Side-chain swaps in a minibinder designed against a DUF4279 domain-containing protein

Target, a DUF4279 domain-containing protein from Gammaproteobacteria: MTIKSRETPVNPDYPTCDECYANLMIYPKYIHPDEVSSLLQLEPTKKNIVGTKITSSSGRTREIKIAGWLLSSENYVNSKDIRDHLDWLLNKISKSSEGLKQLQNTDKVTMRIDCVWRSIAWHGGPTLWPEQMKIMSDLGLECSFDIYFVGEE

Starting minibinder, 64 residues: MKREDVRSFLNRAAPSILMESPEEIAKFSSLELVNEIIDHVEATGMQPPSLYEALLEAKRILEQ

Predicted starting complex, target first:
Amino acid sequence: MTIKSRETPVNPDYPTCDECYANLMIYPKYIHPDEVSSLLQLEPTKKNIVGTKITSSSGRTREIKIAGWLLSSENYVNSKDIRDHLDWLLNKISKSSEGLKQLQNTDKVTMRIDCVWRSIAWHGGPTLWPEQMKIMSDLGLECSFDIYFVGEE
Amino acid sequence: MKREDVRSFLNRAAPSILMESPEEIAKFSSLELVNEIIDHVEATGMQPPSLYEALLEAKRILEQ
Repeated sequence: MTIKSRETPVNPDYPTCDECYANLMIYPKYIHPDEVSSLLQLEPTKKNIVGTKITSSSGRTREIKIAGWLLSSENYVNSKDIRDHLDWLLNKISKSSEGLKQLQNTDKVTMRIDCVWRSIAWHGGPTLWPEQMKIMSDLGLECSFDIYFVGEE
Repeated sequence: MKREDVRSFLNRAAPSILMESPEEIAKFSSLELVNEIIDHVEATGMQPPSLYEALLEAKRILEQ
């Protein structure tokens, strides 16, 4: 995509970014994550099924109590520019608008786009373009950012 | 994070992540607690990476 009026072109080596990726996170409450996959016609990269047992290193067993459905660009998009990750993610989910709307109209179900962004500097942050924001808005998805500094000597 | 702040951090993080009351959380040693939280976060994979890094730092401090 070439957008001549914009100040910040896409750069897979985006300055100050060490690592970034984008996630669609769905907490489907009483809806089984496999039903989420069916409604969206998408497979998640991670799902959490209520009642699944986790055995800790101490030997204690706990059950997953909160259902989760995650589709992540991590390990699929090789770019330090969050816009590349968002384009990948939004292209996959843009065809699922009816399924997303159905989930959004279901009591207690929550979801968001979450962008993870690691800085190698004392400053920085991602750039978004209006087209990405418009798609997220049209799909009814809030976007949050988990931005952090890892400390480079 | 300072060693003196580790238990307070774990006490704040654990109830919602492990779905345990503060009274049950208080029964764990700090090392037991940090390991329980880390194991759960790794298994479920939907907690913020910044929280995971803080848990790893807390564990390193406790193991010193």

All structures and binding outcomes described here were predicted by computation, and none was measured in an assay.

Step 1. E53Q, in helix 4 of the binder, was a probable improvement in predicted binding over the starting design. The glutamate had only grazed target Y148, whereas the glutamine packed against it. A neutral amide is less costly to withdraw from water than a carboxylate, which may have let it settle against the aromatic ring. This variant became the baseline, the design on which further swaps were made.

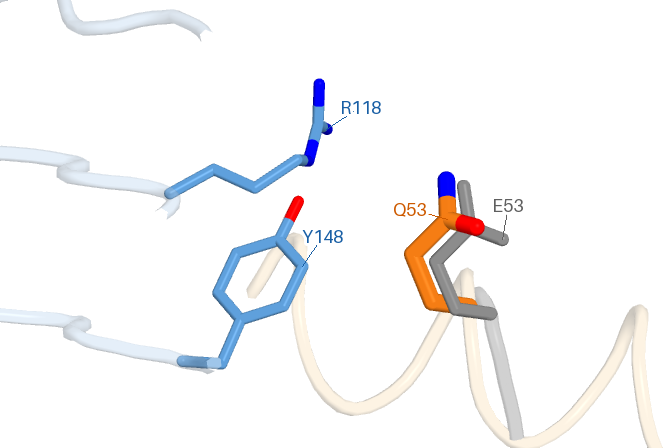
Binder swap E53Q beside target R118 and Y148, with the old side chain in gray, the new one in orange and target residues in blue. Throughout, dashed lines are the polar contacts of just the one model drawn; the description keeps to bonds found in a majority of the models.

Step 2. The variant with M46V and Q53I was predicted to lose much of the baseline's affinity. Binder M46, in a loop, had lain against target M25, Y27, G68, W69 and L70 and made a backbone hydrogen bond to Y27, while binder Q53 had rested on target Y148. The variant could not be placed reliably on the target. Valine may have been too short to span that largely hydrophobic patch, but its effect was not separated from that of Q53I. Neither swap was kept.

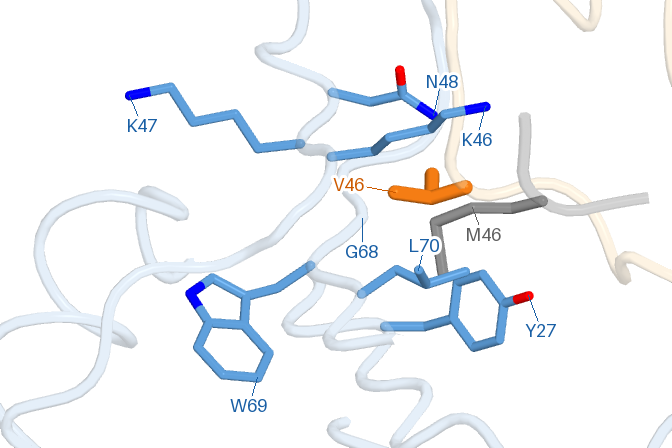
Binder swap M46V with nearby target residues, including Y27, G68, W69 and L70.

Step 3. Relative to the baseline, D39E in helix 3 seemed to strongly disfavor complex formation in the model. The aspartate had packed against target S56 and hydrogen-bonded to both the backbone and the side chain of target S57. With glutamate, no credible complex emerged. Since the charge was unchanged, the extra methylene probably carried the carboxylate out of register with this target loop. The baseline retained D39.

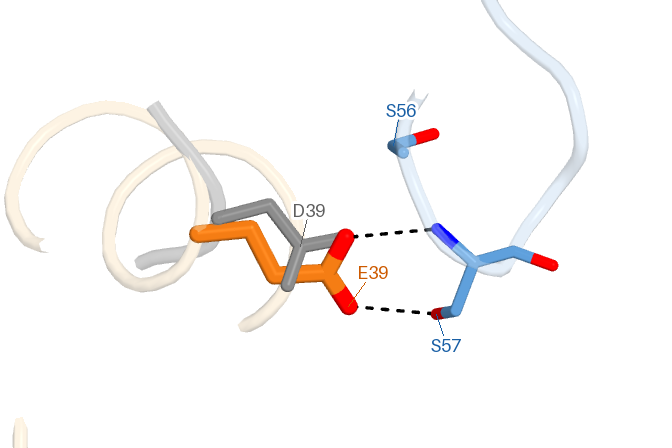
Binder swap D39E beside target S56 and S57.

Step 4. When A43S and M46A were introduced together, the computed verdict for binding was severe impairment. Binder A43, in helix 3, had contacted target I54 and formed a backbone hydrogen bond to target K46, and binder M46 had covered the patch around target Y27 and L70. The variant's position on the target was uncertain. A polar hydroxyl beside an isoleucine and the removal of most of the methionine could each have contributed, and both swaps were dropped.

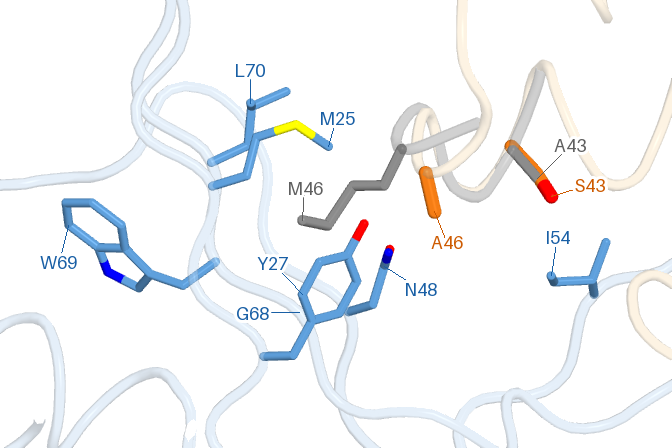
Binder swaps A43S and M46A, overlaid on the baseline pose, near target M25, Y27, I54 and L70.

Step 5. With A43Y engineered into helix 3, the binder was predicted to be a looser partner for the target. The tyrosine preserved the backbone hydrogen bond to target K46 and the contact with I54, and it also reached target I64. However, binder T44 lost its own packing against I64, and binder M46 lost contact with target W69. The large ring apparently gained its contact at its neighbors' expense, and alanine stayed.

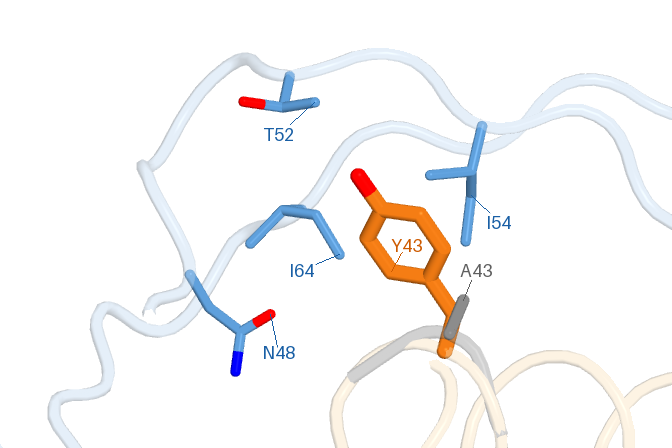
Binder swap A43Y among target N48, T52, I54 and I64.

Step 6. E36N, in helix 3, was a probable and large impairment of modelled binding. The glutamate had hydrogen-bonded to target S56 and S58, leaned on R60 and formed a salt bridge with R62. The asparagine variant had no well-defined binding mode. Being shorter and neutral, asparagine could not supply the salt bridge and may have fallen short of the serines. The baseline was unchanged.

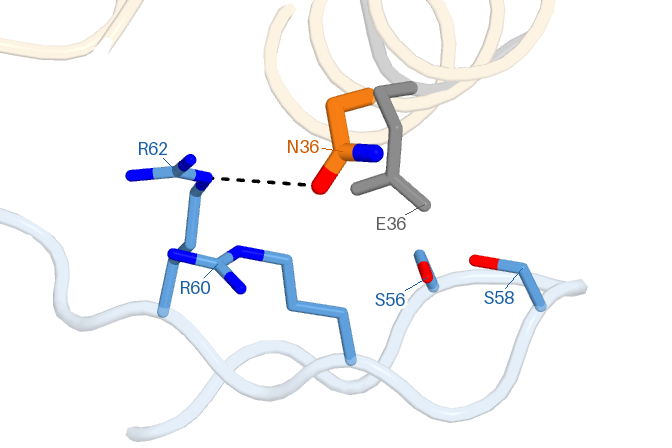
Binder swap E36N with target S56, S58, R60 and R62.

Step 7. The E36L variant was expected to lose affinity for the target. Leucine only brushed target S56, R60 and R62, with none of the glutamate's polar bonds. Elsewhere, binder L18 traded its packing on target R62 for a backbone hydrogen bond, and binder M19 reached target I66. Both replacements of E36 suggested that this serine- and arginine-lined site favored a carboxylate, although the contacts did not explain why leucine cost less than asparagine. The swap was discarded.

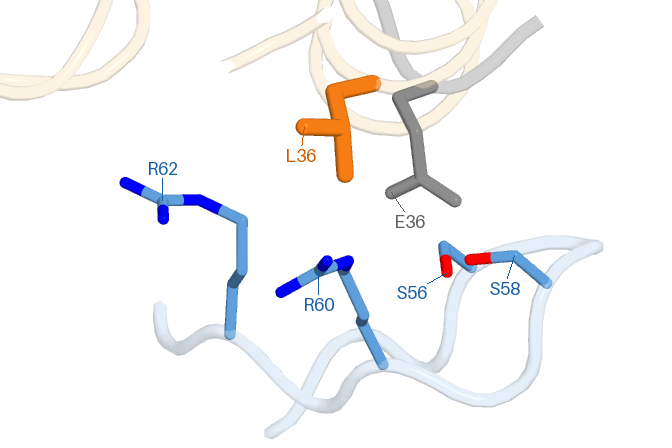
Binder swap E36L with target S56, S58, R60 and R62.

Step 8. Compared with the baseline, P48N with S50N was computed to strongly disfavor complex formation. Binder P48, in the loop before helix 4, had made only glancing contact with target D146. Binder S50, within that helix, had hydrogen-bonded to D146 through both backbone and side chain and packed against target Y148. The variant gave no trustworthy arrangement of the two chains, and this step alone could not assign the loss to either swap. Neither was carried forward.

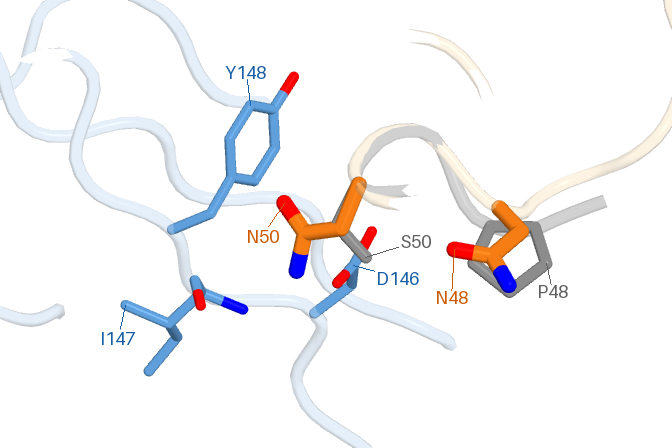
Binder swaps P48N and S50N, overlaid on the baseline pose, beside target D146, I147 and Y148.

Step 9. For T44K combined with S50V, the predicted verdict was a large impairment of binding. Binder T44, in helix 3, had made a backbone hydrogen bond to target N48 and packed against N48 and I64. The new side chains could not be located with confidence on the target. Valine lacked the hydroxyl that binder S50 had offered target D146, and lysine may have brought a positive charge near target K46, so either could have been responsible. The baseline stood.

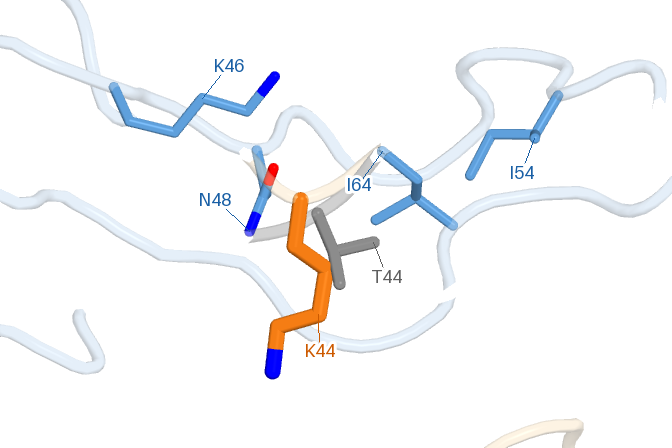
Binder swap T44K, overlaid on the baseline pose, near target K46, N48, I54 and I64.

Step 10. M46Y made the binder a far looser partner in the prediction. The methionine's fit across target M25, Y27, G68, W69 and L70 gave way to an unresolved complex. As a lone swap, this showed that the loop position was sensitive in its own right. A rigid ring with a polar tip probably could not follow the surface as a flexible thioether chain did, and M46 was retained.

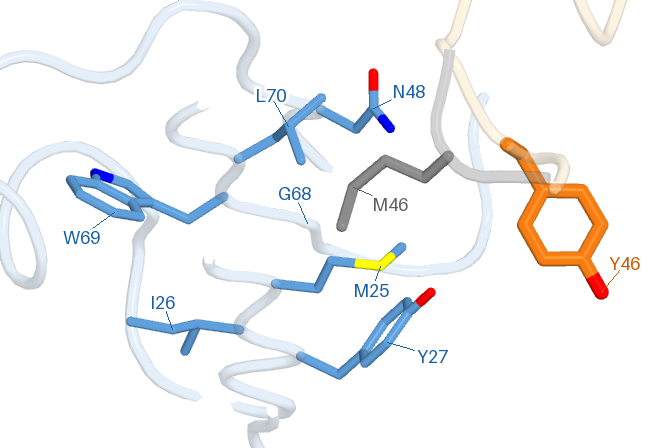
Binder swap M46Y, overlaid on the baseline pose, near target M25, Y27, G68, W69 and L70.

Step 11. P48N on its own was a probable impairment of predicted binding, and a large one. The proline had scarcely met target D146, yet without it the binder found no dependable position, so direct contacts did not explain the result. Proline restricts the backbone and may have held the loop in a shape that presented binder M46, P49 and S50. The swap was rejected, and because it could account for the loss in step 8, the effect of S50N remained unknown.

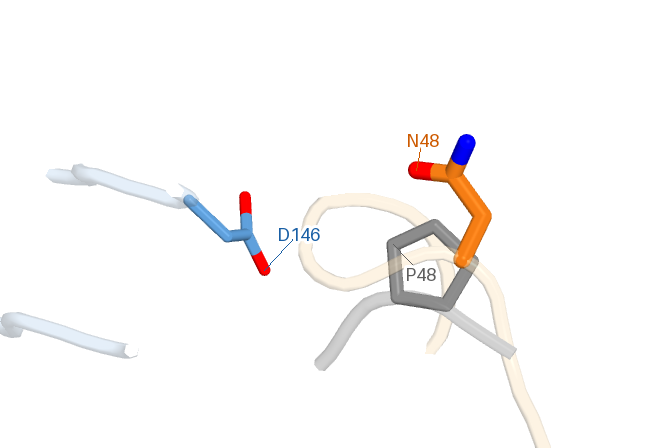
Binder swap P48N, overlaid on the baseline pose, beside target D146.

Step 12. The variant carrying M46L and P49L was predicted to lose affinity heavily. Binder P49, at the start of helix 4, had sat against target V116 and Y148, while binder M46 had occupied its hydrophobic patch. No reliable complex was obtained, even though both positions remained nonpolar. Side-chain shape or backbone geometry therefore seemed to matter at one or both, and neither leucine was kept.

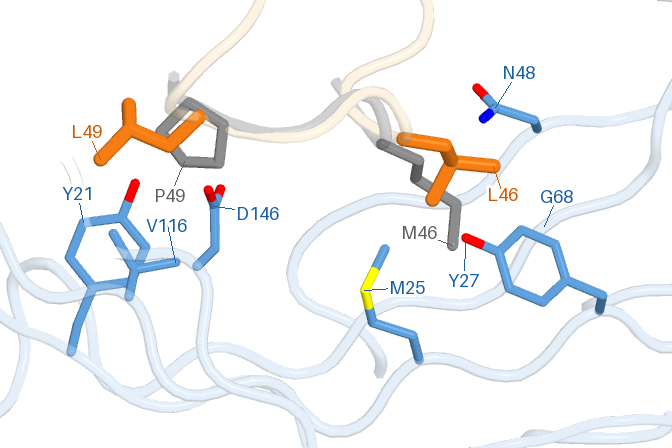
Binder swaps M46L and P49L with target residues including Y21, M25, Y27, V116 and D146.

Step 13. Relative to the baseline, M19F, in the loop after helix 1, seemed to favor complex formation in the model. Methionine had packed against target K65, and phenylalanine extended that contact to the adjacent I66. The broader nonpolar contact plausibly outweighed the packing lost between binder E20 and target R62 and between binder E36 and target R60. M19F joined E53Q in the baseline.

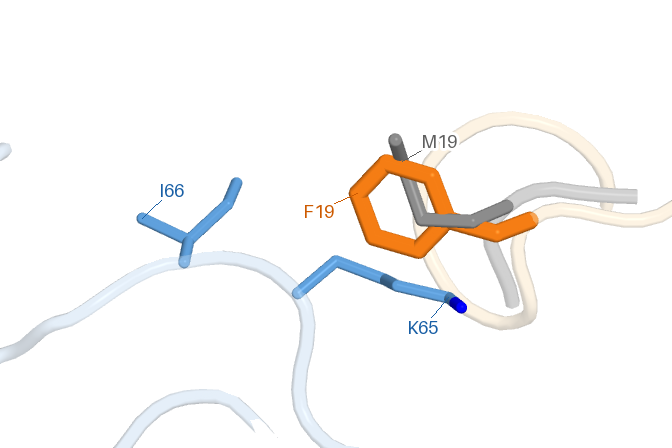
Binder swap M19F beside target K65 and I66.

Step 14. When L18M was introduced into helix 1, the computed verdict for binding was impairment. Both side chains lay against target R62, and the variant even added a contact between binder H40 and target I54. The contacts thus offered no explanation, though the more flexible methionine may have been costlier to hold in place. Leucine remained.

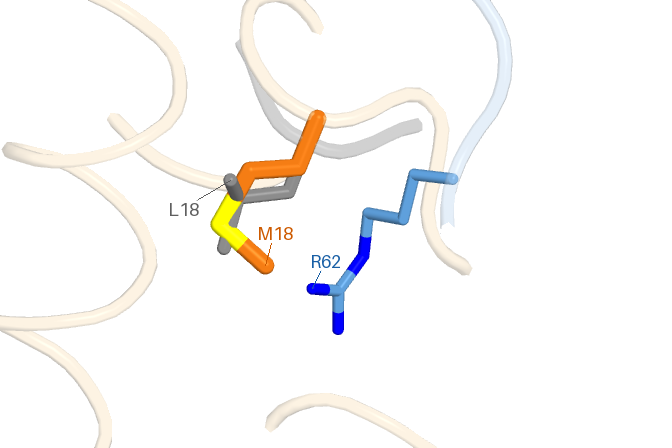
Binder swap L18M beside target R62.

Step 15. With T44E and G45Y built in, the binder was expected to be a much looser partner. Binder T44 had touched target I64 and made its backbone hydrogen bond to N48, while binder G45, in the following loop, had just skimmed target K46 and L70. How the variant would sit was unclear. A charge beside isoleucine could have been unfavorable, as could a bulky ring where the turn may have needed glycine. Both swaps were set aside.

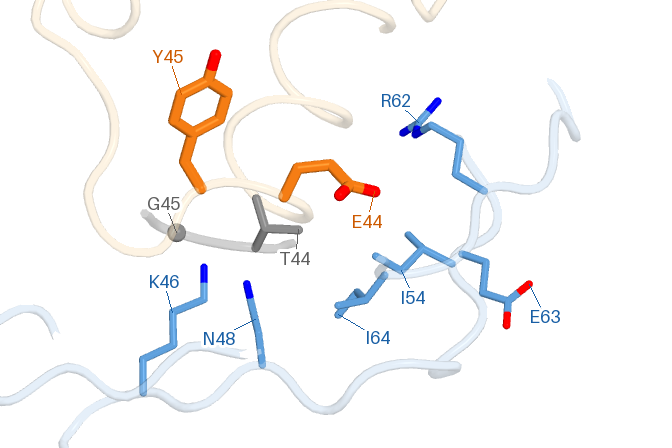
Binder swaps T44E and G45Y with target residues including K46, N48, I54 and I64.

Step 16. E20D with F28M, both in binder loops, was a probable improvement in predicted binding. Aspartate preserved the salt bridge to target R62, and methionine took over the phenylalanine's packing against target R60. The unchanged partners did not explain the gain. A subtly better fit around the arginines was possible, but neither swap could be credited alone. Both entered the baseline.

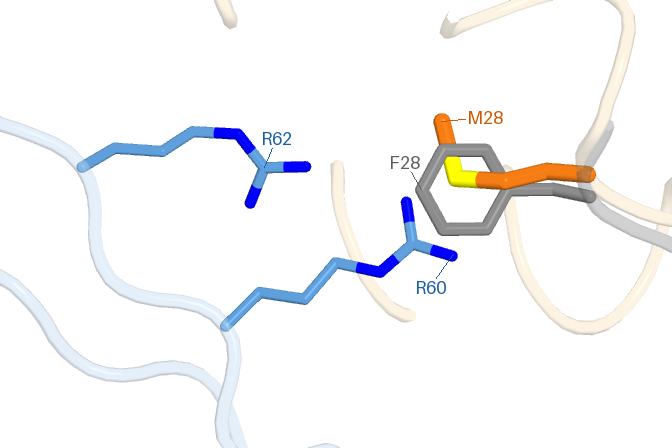
Binder swap F28M beside target R60 and R62.

Step 17. The variant with F19Y and S50T was predicted to lose a great deal of affinity. Tyrosine still rested on target K65 and I66. Threonine kept the serine's hydrogen bonds to target D146 and its contact with Y148, and it added packing against D146. Binder M46 gained a backbone hydrogen bond to target Y27, but binder P49 came away from target Y148. The added methyl might have shifted helix 4, yet these modest changes did not account for so large a loss or show which swap caused it. Neither was adopted.

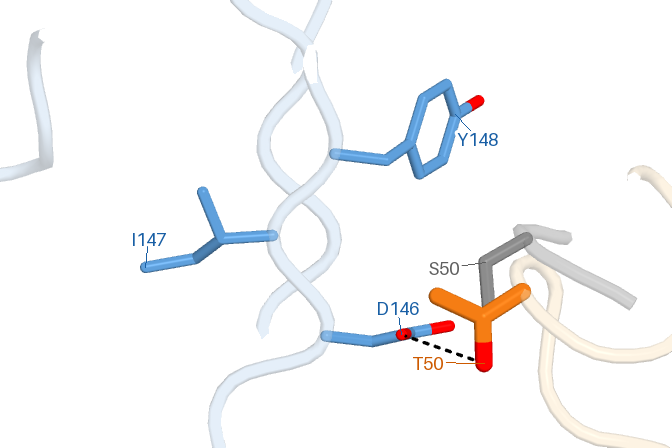
Binder swap S50T beside target D146, I147 and Y148.

The best design was the baseline left by step 16. It carried M19F, E20D, F28M and E53Q, its interface was modelled with confidence, and its predicted binding was far better than that of the starting design.

Final design: MKREDVRSFLNRAAPSILFDSPEEIAKMSSLELVNEIIDHVEATGMQPPSLYQALLEAKRILEQ

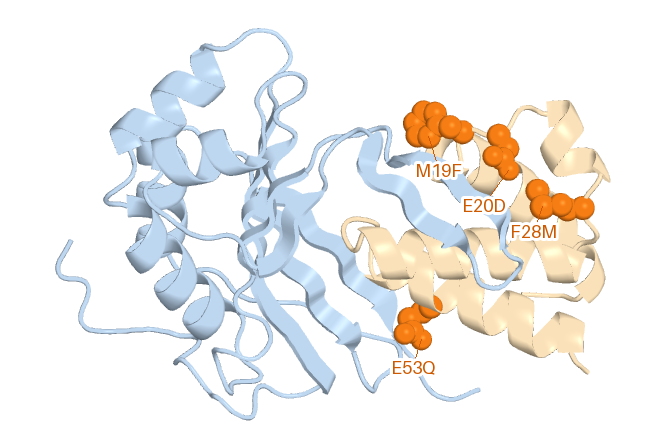
The whole final complex, with the target in pale blue, the binder in pale orange and the side chains changed from the start as orange spheres.

The predictions favored a binder anchored by methionine at position 46, spread over the target strands bearing M25, Y27 and G68 to L70, and by acidic side chains of particular lengths. These were glutamate at 36, for target S56, S58 and R62, and aspartate at 39, for target S57. Alanine was preferred to tyrosine at binder position 43, and proline mattered at 48 despite its slight contact. Binder T44, G45, P49 and S50 also seemed best left alone, although they were changed only in pairs of swaps.

Around these anchors, the predictions favored a neutral amide at binder position 53 against target Y148, phenylalanine at 19 against target K65 and I66, and leucine at 18 against target R62. Aspartate at 20 and methionine at 28 were favored as a pair beside target R62 and R60. The changes to avoid were removing the charge at binder position 36, lengthening the acid at 39, putting a bulky tyrosine at 43 or 46, and giving up the proline in the loop between helices 3 and 4.